Fitting a nanobody to an Mss4-like protein

How does a binder cover exposed aromatic rings while accommodating the charged and polar groups around them? That is the problem at this site on an Mss4-like protein from Plectosphaerella, a surface built from strands and loops. Every structure and effect on binding described here comes from computation, not experiment.

The target: MAALIARCYCGDTTVTLPNTPKTASRCNCSFCARAGAVWAYFPAGTLRIEAKSGRNAASTDGTRSHYFCGRCGMHTHGDIPNYGNSTEEQGGRVEKVNLNMVDHLDWTTVTVEDVDGKNLW

The starting nanobody: QVQLQESGGGLVQPGGSLTLSCAASGYTGGILAMGWFRQAPGKENEGVAAIRTRGDTTTYADSVKGRFTISRDNAKDTVYLRMNSLKPEDTAIYYCASLSIDLEKQRLYQYWGQGTQVTVSS

In silico complex, binder last:
């Protein structure tokens, strides 16, 4: 199984994915539209992250984080709390990766679902 | 697979009240938001109210502000829409919806209930 690497523009931040996702989400909300992000989601502890220039966060309260490279500003990954289910998915955080940071990704292999965060959410 | 089950619809006179409820189950990665949408005959689907899982953030359509209230129970698997001062133009099928994380498919997904009819008739 081939690992996949997402990296920021300058190369200082890399995220290693355990597999190529088959589906992803593109949200049109104000943040995601500005970040230019197509997100794939992973269980906590799945991604390996290296950040030579720091891993700055755009979270306002520490519960949800959108990380960007401290040198070039590209939004590479994030995590969010696993809300709403107190049984099996309890405890951890859900991690996500901006697939636009993956060099030479074959987009014909990835189904991207649009999410209307602007008007519906 | 996420399941959303609505209840509480019915027939009511103008000025009356109803409370809709929606219970969610079967999610794998958590629910980011839940809300209510409605579709009247011959009209486009419109958002009515939404509540984000992170507590207090709610949004309302202008047409229902001050009359409708969205809330969650402590378990955060159920949302309610309390509808007061109902008008004939509120007549519609009301759909519960959620924005949830599907970890199996590695994406966000918008799930929809089957809908519950609300009829406000003079």
């Amino acid at each position: 199984m081939a690992a996949l690497i997402a990296r920021c523009y300058c190369g200082d931040t890399t995220v290693t994915l355990p597999n190529t996702p088959k589906t992803a989400s593109r949200c049109n909300c104000s943040f995601c539209a500005r970040a230019g992000a197509v997100w794939a989601y992973f269980p906590a502890g799945t991604l390996r992250i290296e950040a030579k220039s720091g891993r700055n966060a755009a979270s306002t309260d520490g519960t949800r984080s959108h990380y960007f490279c401290g040198r070039c500003g590209m939004h590479t990954h994030g995590d969010i709390p696993n809300y709403g289910n107190s049984t099996e998915e309890q405890g951890g955080r859900v991690e996500k990766v901006n697939l636009n940071m993956v060099d030479h990704l074959d987009w014909t292999t990835v189904t991207v679902e649009d999410v209307d965060g602007k008007n519906l959410w | 697979q996420v399941q959303l089950q609505e209840s509480g619809g019915g027939l009511v006179q103008p000025g009356g009240s109803l409370t809709l409820s929606c219970a969610a189950s079967g999610y794998t990665g958590g629910i980011l938001a839940m809300g209510w949408f409605r579709q009247a005959p011959g009209k486009e689907n419109e958002g009515v109210a939404a509540i984000r899982t992170r507590g207090d953030t709610t949004t309302y359509a202008d047409s229902v502000k001050g009359r409708f209230t969205i809330s969650r129970d402590n378990a955060k698997d159920t949302v309610y829409l309390r509808m007061n001062s109902l008008k004939p133009e509120d007549t519609a099928i009301y759909y519960c919806a959620s924005l949830s994380i599907d970890l199996e498919k590695q994406r966000l997904y918008q799930y929809w209930g089957q809908g519950t009819q609300v009829t406000v008739s003079s």

Numbering is sequential along each chain, not by an antibody scheme. Mutations are always in the binder, and each step is compared with the current lead, the best design so far.

Binder R54 forms a salt bridge with target D61 near the like-charged R64, while K105 hydrogen-bonds through its backbone to target T23. Is predicted binding stronger or weaker with R54I+K105E? Weaker. The binder shifts, placing I54 against target T63, P81 and Y83, while E105 keeps the backbone bond. Either charge change could be responsible.

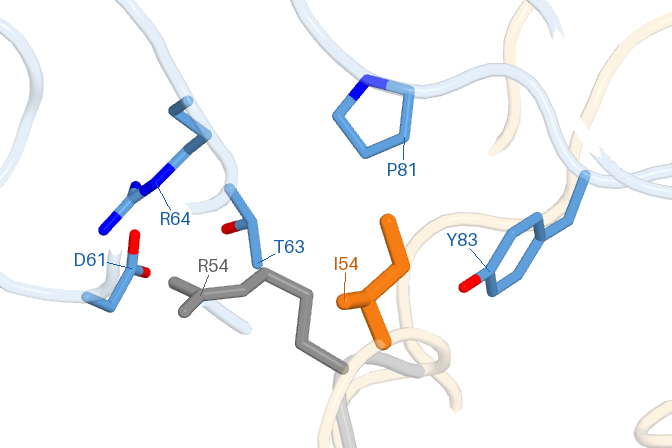
R54I with target D61, T63, R64, P81 and Y83 (old side chain gray, new orange, target blue). Dashes in these pictures mark polar contacts in a single prediction; the description keeps to bonds found in a majority of the models.

Binder A50, in CDR2, only grazes target L120. Would you expect A50I to destabilise the complex? No, the complex is predicted to be stabilised, and this becomes the current lead. I50 rests against target W121, probably filling space that alanine leaves empty.

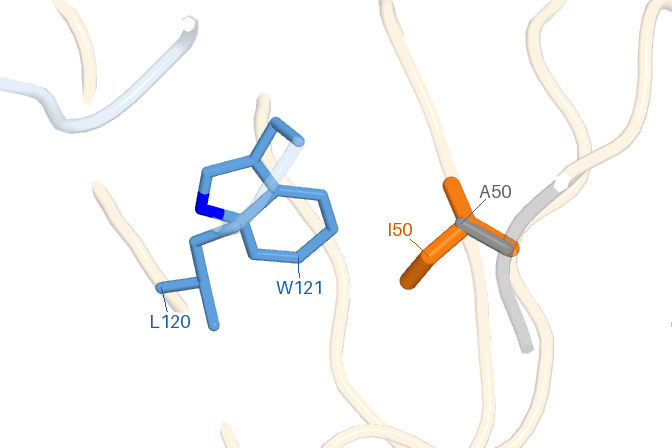
A50I with target L120 and W121.

Binder T28 brushes target N82, and L99 in CDR3 lies against target V115 and W121. True or false: T28S+L99F is predicted to bind less tightly than the current lead? True. S28 stays peripheral and F99 adds target L120, but binder A33 and I50 lose target W121. The larger ring may crowd its neighbours.

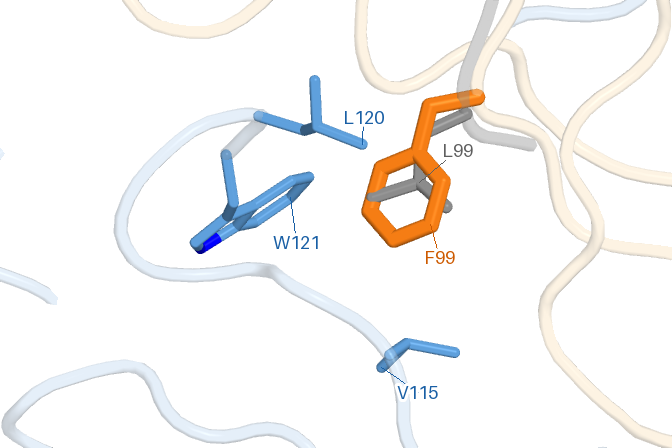
L99F with target V115, L120 and W121.

Binder I101, in CDR3, nestles among target Y41, I80 and V94. Does the binder attach better after I101L? No, it is predicted to attach less well. L101 keeps target Y41 and V94 but loses I80, suggesting that branching matters even at equal size.

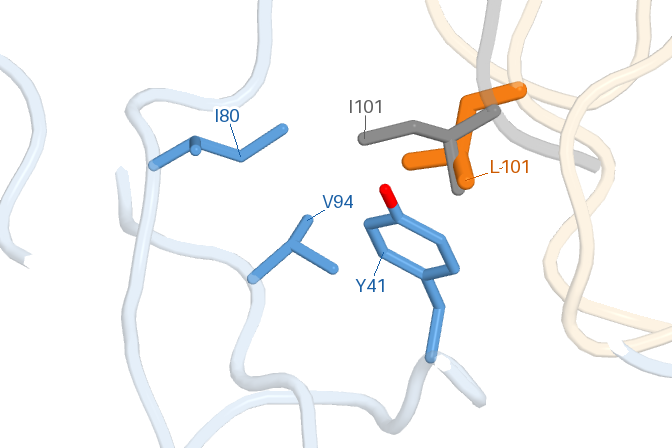
I101L with target Y41, I80 and V94.

In the current lead, R54 of CDR2 leans on target D61 and R64. Is predicted binding stronger or weaker with R54L? Neither; it is about equal, so the lead stands. Leucine touches the same pair, and arginine's attraction to one may simply offset its repulsion from the other.

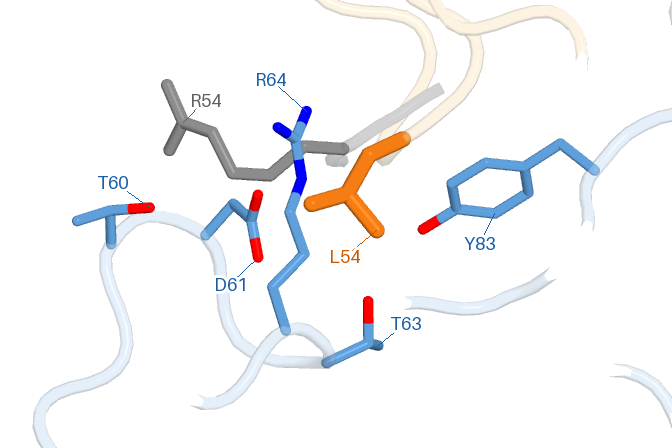
R54L with target D61, R64 and their neighbours.

Binder T28 skims target N82, L32 skims target R64 and I80, and G55 has no lasting contact. Would you expect T28A+L32T+G55N to destabilise the complex? Yes, the predicted loss is large. No reliable bound arrangement emerges, so contacts cannot explain it.

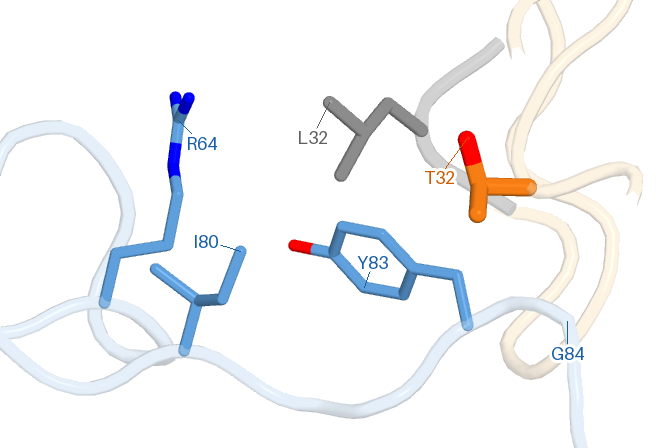
L32T with target R64, I80, Y83 and G84.

Binder A33 and L99 both meet target W121, with L99 also on target V115. True or false: A33L+L99F loosens predicted binding? True, and greatly. The binder cannot be placed with confidence; enlarging both side chains may overfill the space around the tryptophan.

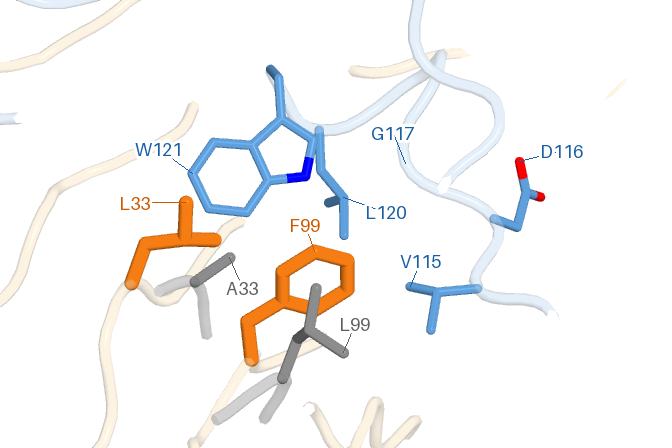
A33L+L99F with target V115, D116, G117, L120 and W121.

Binder R107, in CDR3, lies along target T23, A24 and E113. Does R107S improve attachment? No, predicted attachment is about as before, and the mutation is set aside. S107 still touches target T23 and A24 and hydrogen-bonds to T23, perhaps compensating for its shorter reach.

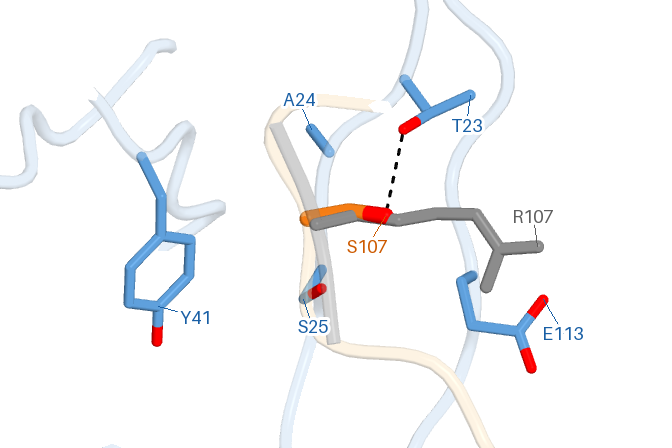
R107S with target T23, A24, S25, Y41 and E113.

Binder G29 and I31 lightly touch the target loop around Y83, while R54 meets target D61 and R64. Stronger or weaker with G29E+I31V+R54K? Predicted binding is far weaker. E29 and V31 remain marginal, while K54 pairs with target E89 near the like-charged R93. Binder G30 loses its bond to target N82, and L99 loses target V115, suggesting a costly rearrangement.

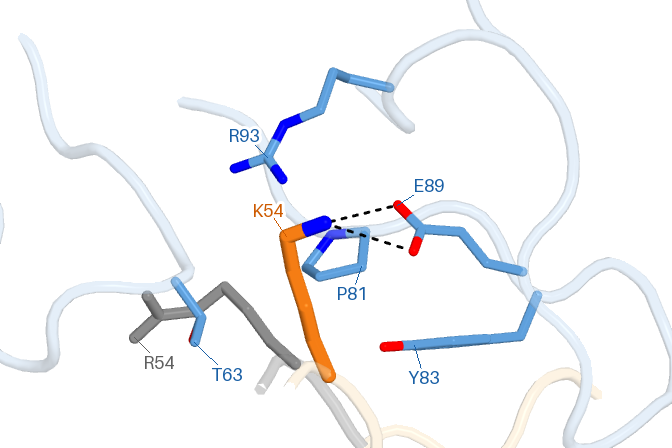
R54K with target T63, P81, Y83, E89 and R93, the old binder laid onto the new pose.

Binder K105, in CDR3, holds target T23 by a backbone hydrogen bond. Would you expect K105R to destabilise the complex? No, computed stability stays about the same, and the lead is unchanged. R105 keeps both the charge and the bond, which probably explains the tie.

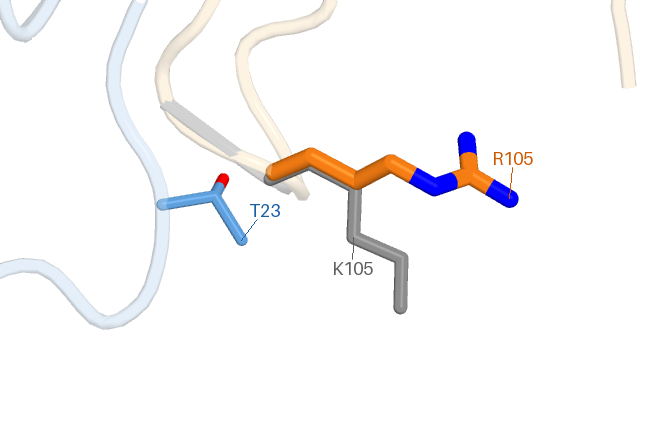
K105R with target T23.

Binder L32 grazes target R64 and I80, R54 meets target D61 and R64, and L99 covers target V115 and W121. True or false: L32G+R54M+L99G is predicted to bind less tightly? True, by a wide margin. Its placement is uncertain, but the glycines plausibly remove packing and loosen the loops.

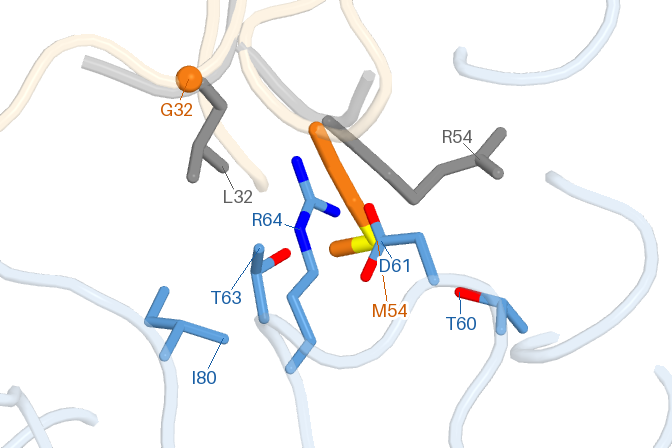
L32G+R54M with target D61, R64 and I80, the variant laid onto the earlier pose.

Binder R52 hydrogen-bonds to the backbone of target W121, and R107 contacts target T23, A24 and E113. Does the binder attach better after R52W+R107K? No, it is predicted to attach far less well, with no dependable docking. Tryptophan may be too bulky here, though its effect is not isolated.

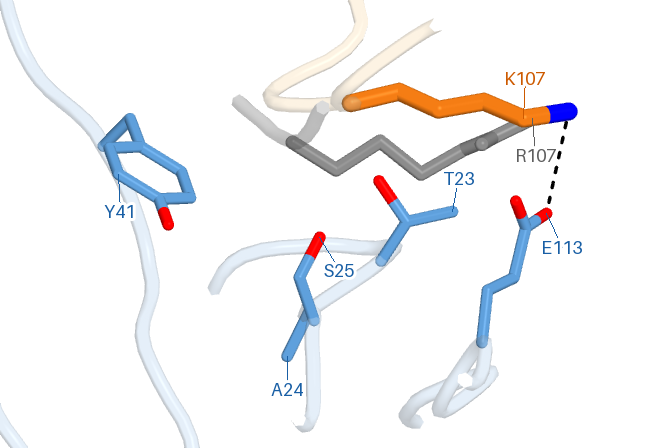
R107K with target T23, A24, S25, Y41 and E113.

Binder G26 has no regular partner, whereas R52 and L99 both engage target W121. Stronger or weaker with G26P+R52E+L99Q? Much weaker, by prediction, and the bound geometry is unresolved. An acid near the target's C-terminus, a polar group replacing leucine, or a constraining proline could each contribute.

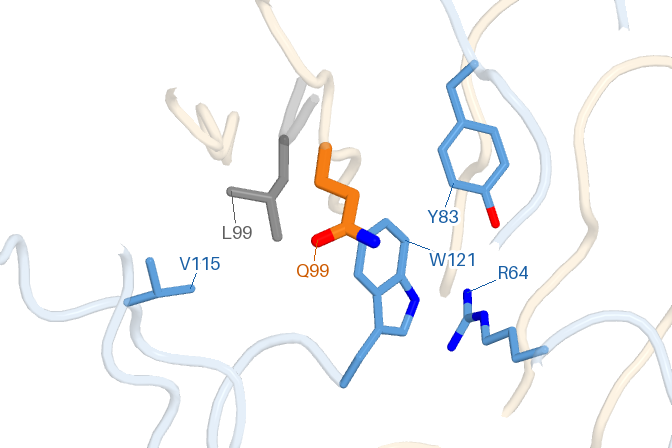
L99Q with target R64, Y83, V115 and W121.

Binder T53 touches target Y83, I101 sits among target Y41, I80 and V94, and R107 reaches target E113. Would you expect T53R+I101E+R107E to destabilise the complex? Yes, severe destabilisation is predicted, with no trustworthy arrangement. Placing acids in a hydrophobic patch and beside another acid is a plausible cause.

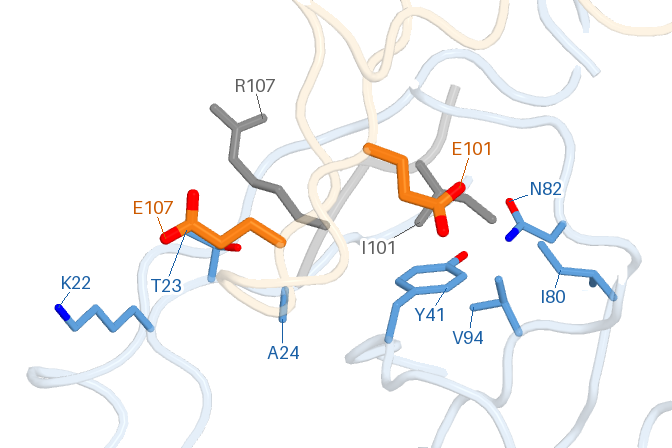
I101E+R107E with target T23, A24, Y41, I80 and V94.

Binder R54 meets target D61 and R64, S98 skims target W121, and I101 fills that same hydrophobic patch. True or false: R54Y+S98Q+I101N lowers predicted affinity? True, sharply. No clear binding mode remains; losing isoleucine's nonpolar packing may be part of the reason.

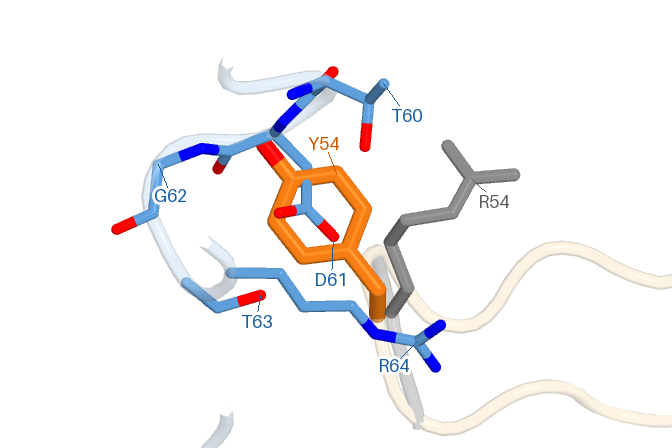
R54Y with target T60 through R64, the variant laid onto the earlier pose.

Binder K105 bonds to target T23, R107 lies along target T23, A24 and E113, and Y109 has no persistent contact. Does K105R+R107S+Y109T improve attachment? Yes, it is predicted to attach better and becomes the current lead. R105 forms a salt bridge with target E113, S107 keeps target T23 and A24, and T109 still lacks a partner. Since K105R and R107S are each neutral alone, serine may free the acid for R105, or Y109T may help indirectly.

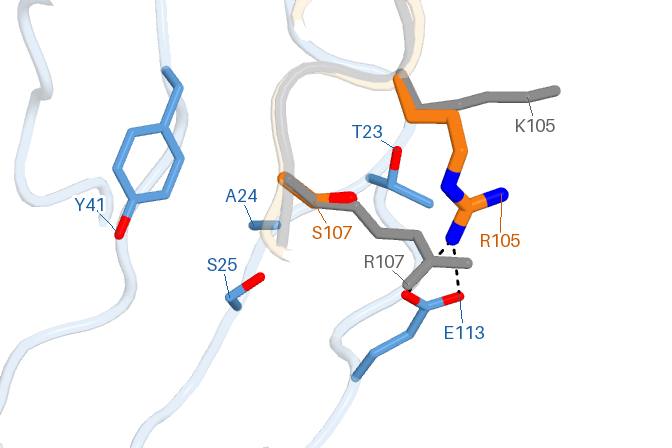
K105R+R107S with target T23, A24, S25, Y41 and E113.

In CDR3, binder L103 rests on target Y41, F42 and P43, while Q110 touches and hydrogen-bonds to target W121. Stronger or weaker with L103M+Q110E? Predicted binding is stronger, and both mutations join the current lead. M103 trades target Y41 for V94, E110 preserves glutamine's contacts, and binder F37 gains target W121. Flexible methionine may fit better, but neither mutation can be credited alone.

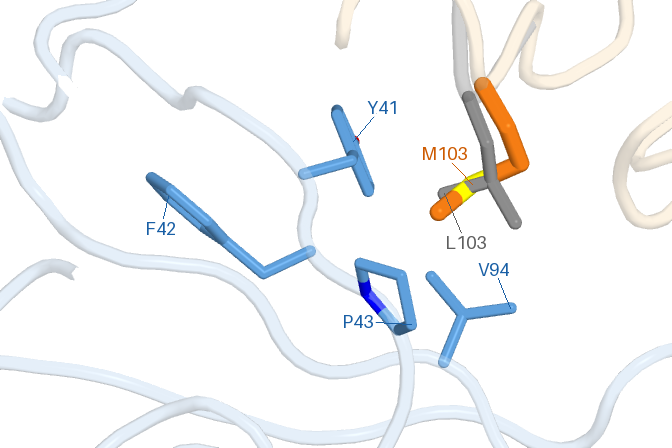
L103M with target Y41, F42, P43 and V94.

Binder R52, in CDR2, still bonds to the backbone of target W121. Would you expect R52Y to destabilise the complex? Yes, the modelled complex is less stable. Y52 keeps the bond and adds packing against target W121, while binder L108 loses target V115. That loss, or the missing positive charge near the target's C-terminus, may outweigh the gain.

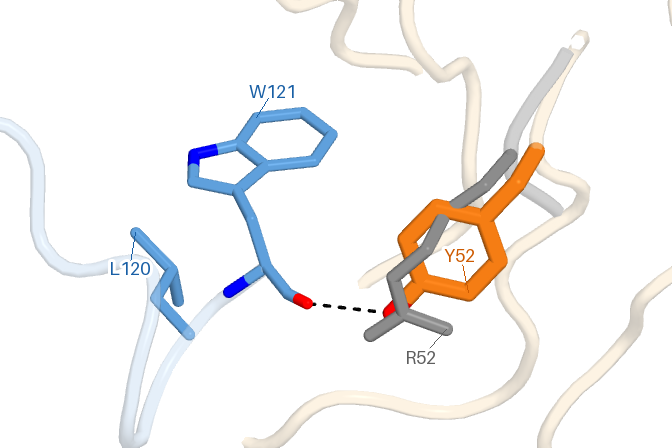
R52Y with target L120 and W121.

The best design overall carries A50I+L103M+K105R+R107S+Y109T+Q110E. It is predicted to bind far better than the start, with moderate confidence in the modelled interface.

Its sequence: QVQLQESGGGLVQPGGSLTLSCAASGYTGGILAMGWFRQAPGKENEGVAIIRTRGDTTTYADSVKGRFTISRDNAKDTVYLRMNSLKPEDTAIYYCASLSIDMERQSLTEYWGQGTQVTVSS

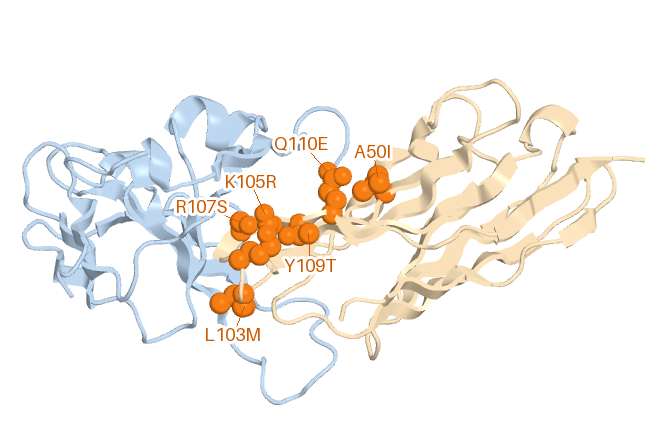
The final complex, target pale blue and binder pale orange, with side chains that differ from the start as orange spheres.

The predictions favor a snug enclosure for target W121, formed by binder A33, F37, I50 and L99, with hydrogen bonds from R52 and E110. Isoleucine improves on alanine at 50, but every variant replacing L99 fares worse, always alongside other mutations. Target Y41, I80 and V94 favor isoleucine at binder 101, and methionine fits nearby at 103.

Binder residues 105, 106 and 108 supply backbone hydrogen bonds to target T23, Y41 and S25. There the predictions favor arginine at 105 and a small polar residue at 107, together with T109. Binder G30, I31 and T53 hold the target loop at N82 and Y83, while binder position 54 tolerates leucine as well as arginine. The predictions discourage aromatic or acidic replacements for binder R52, and combinations that crowd the target's tryptophan or put polar side chains at binder 99 or 101.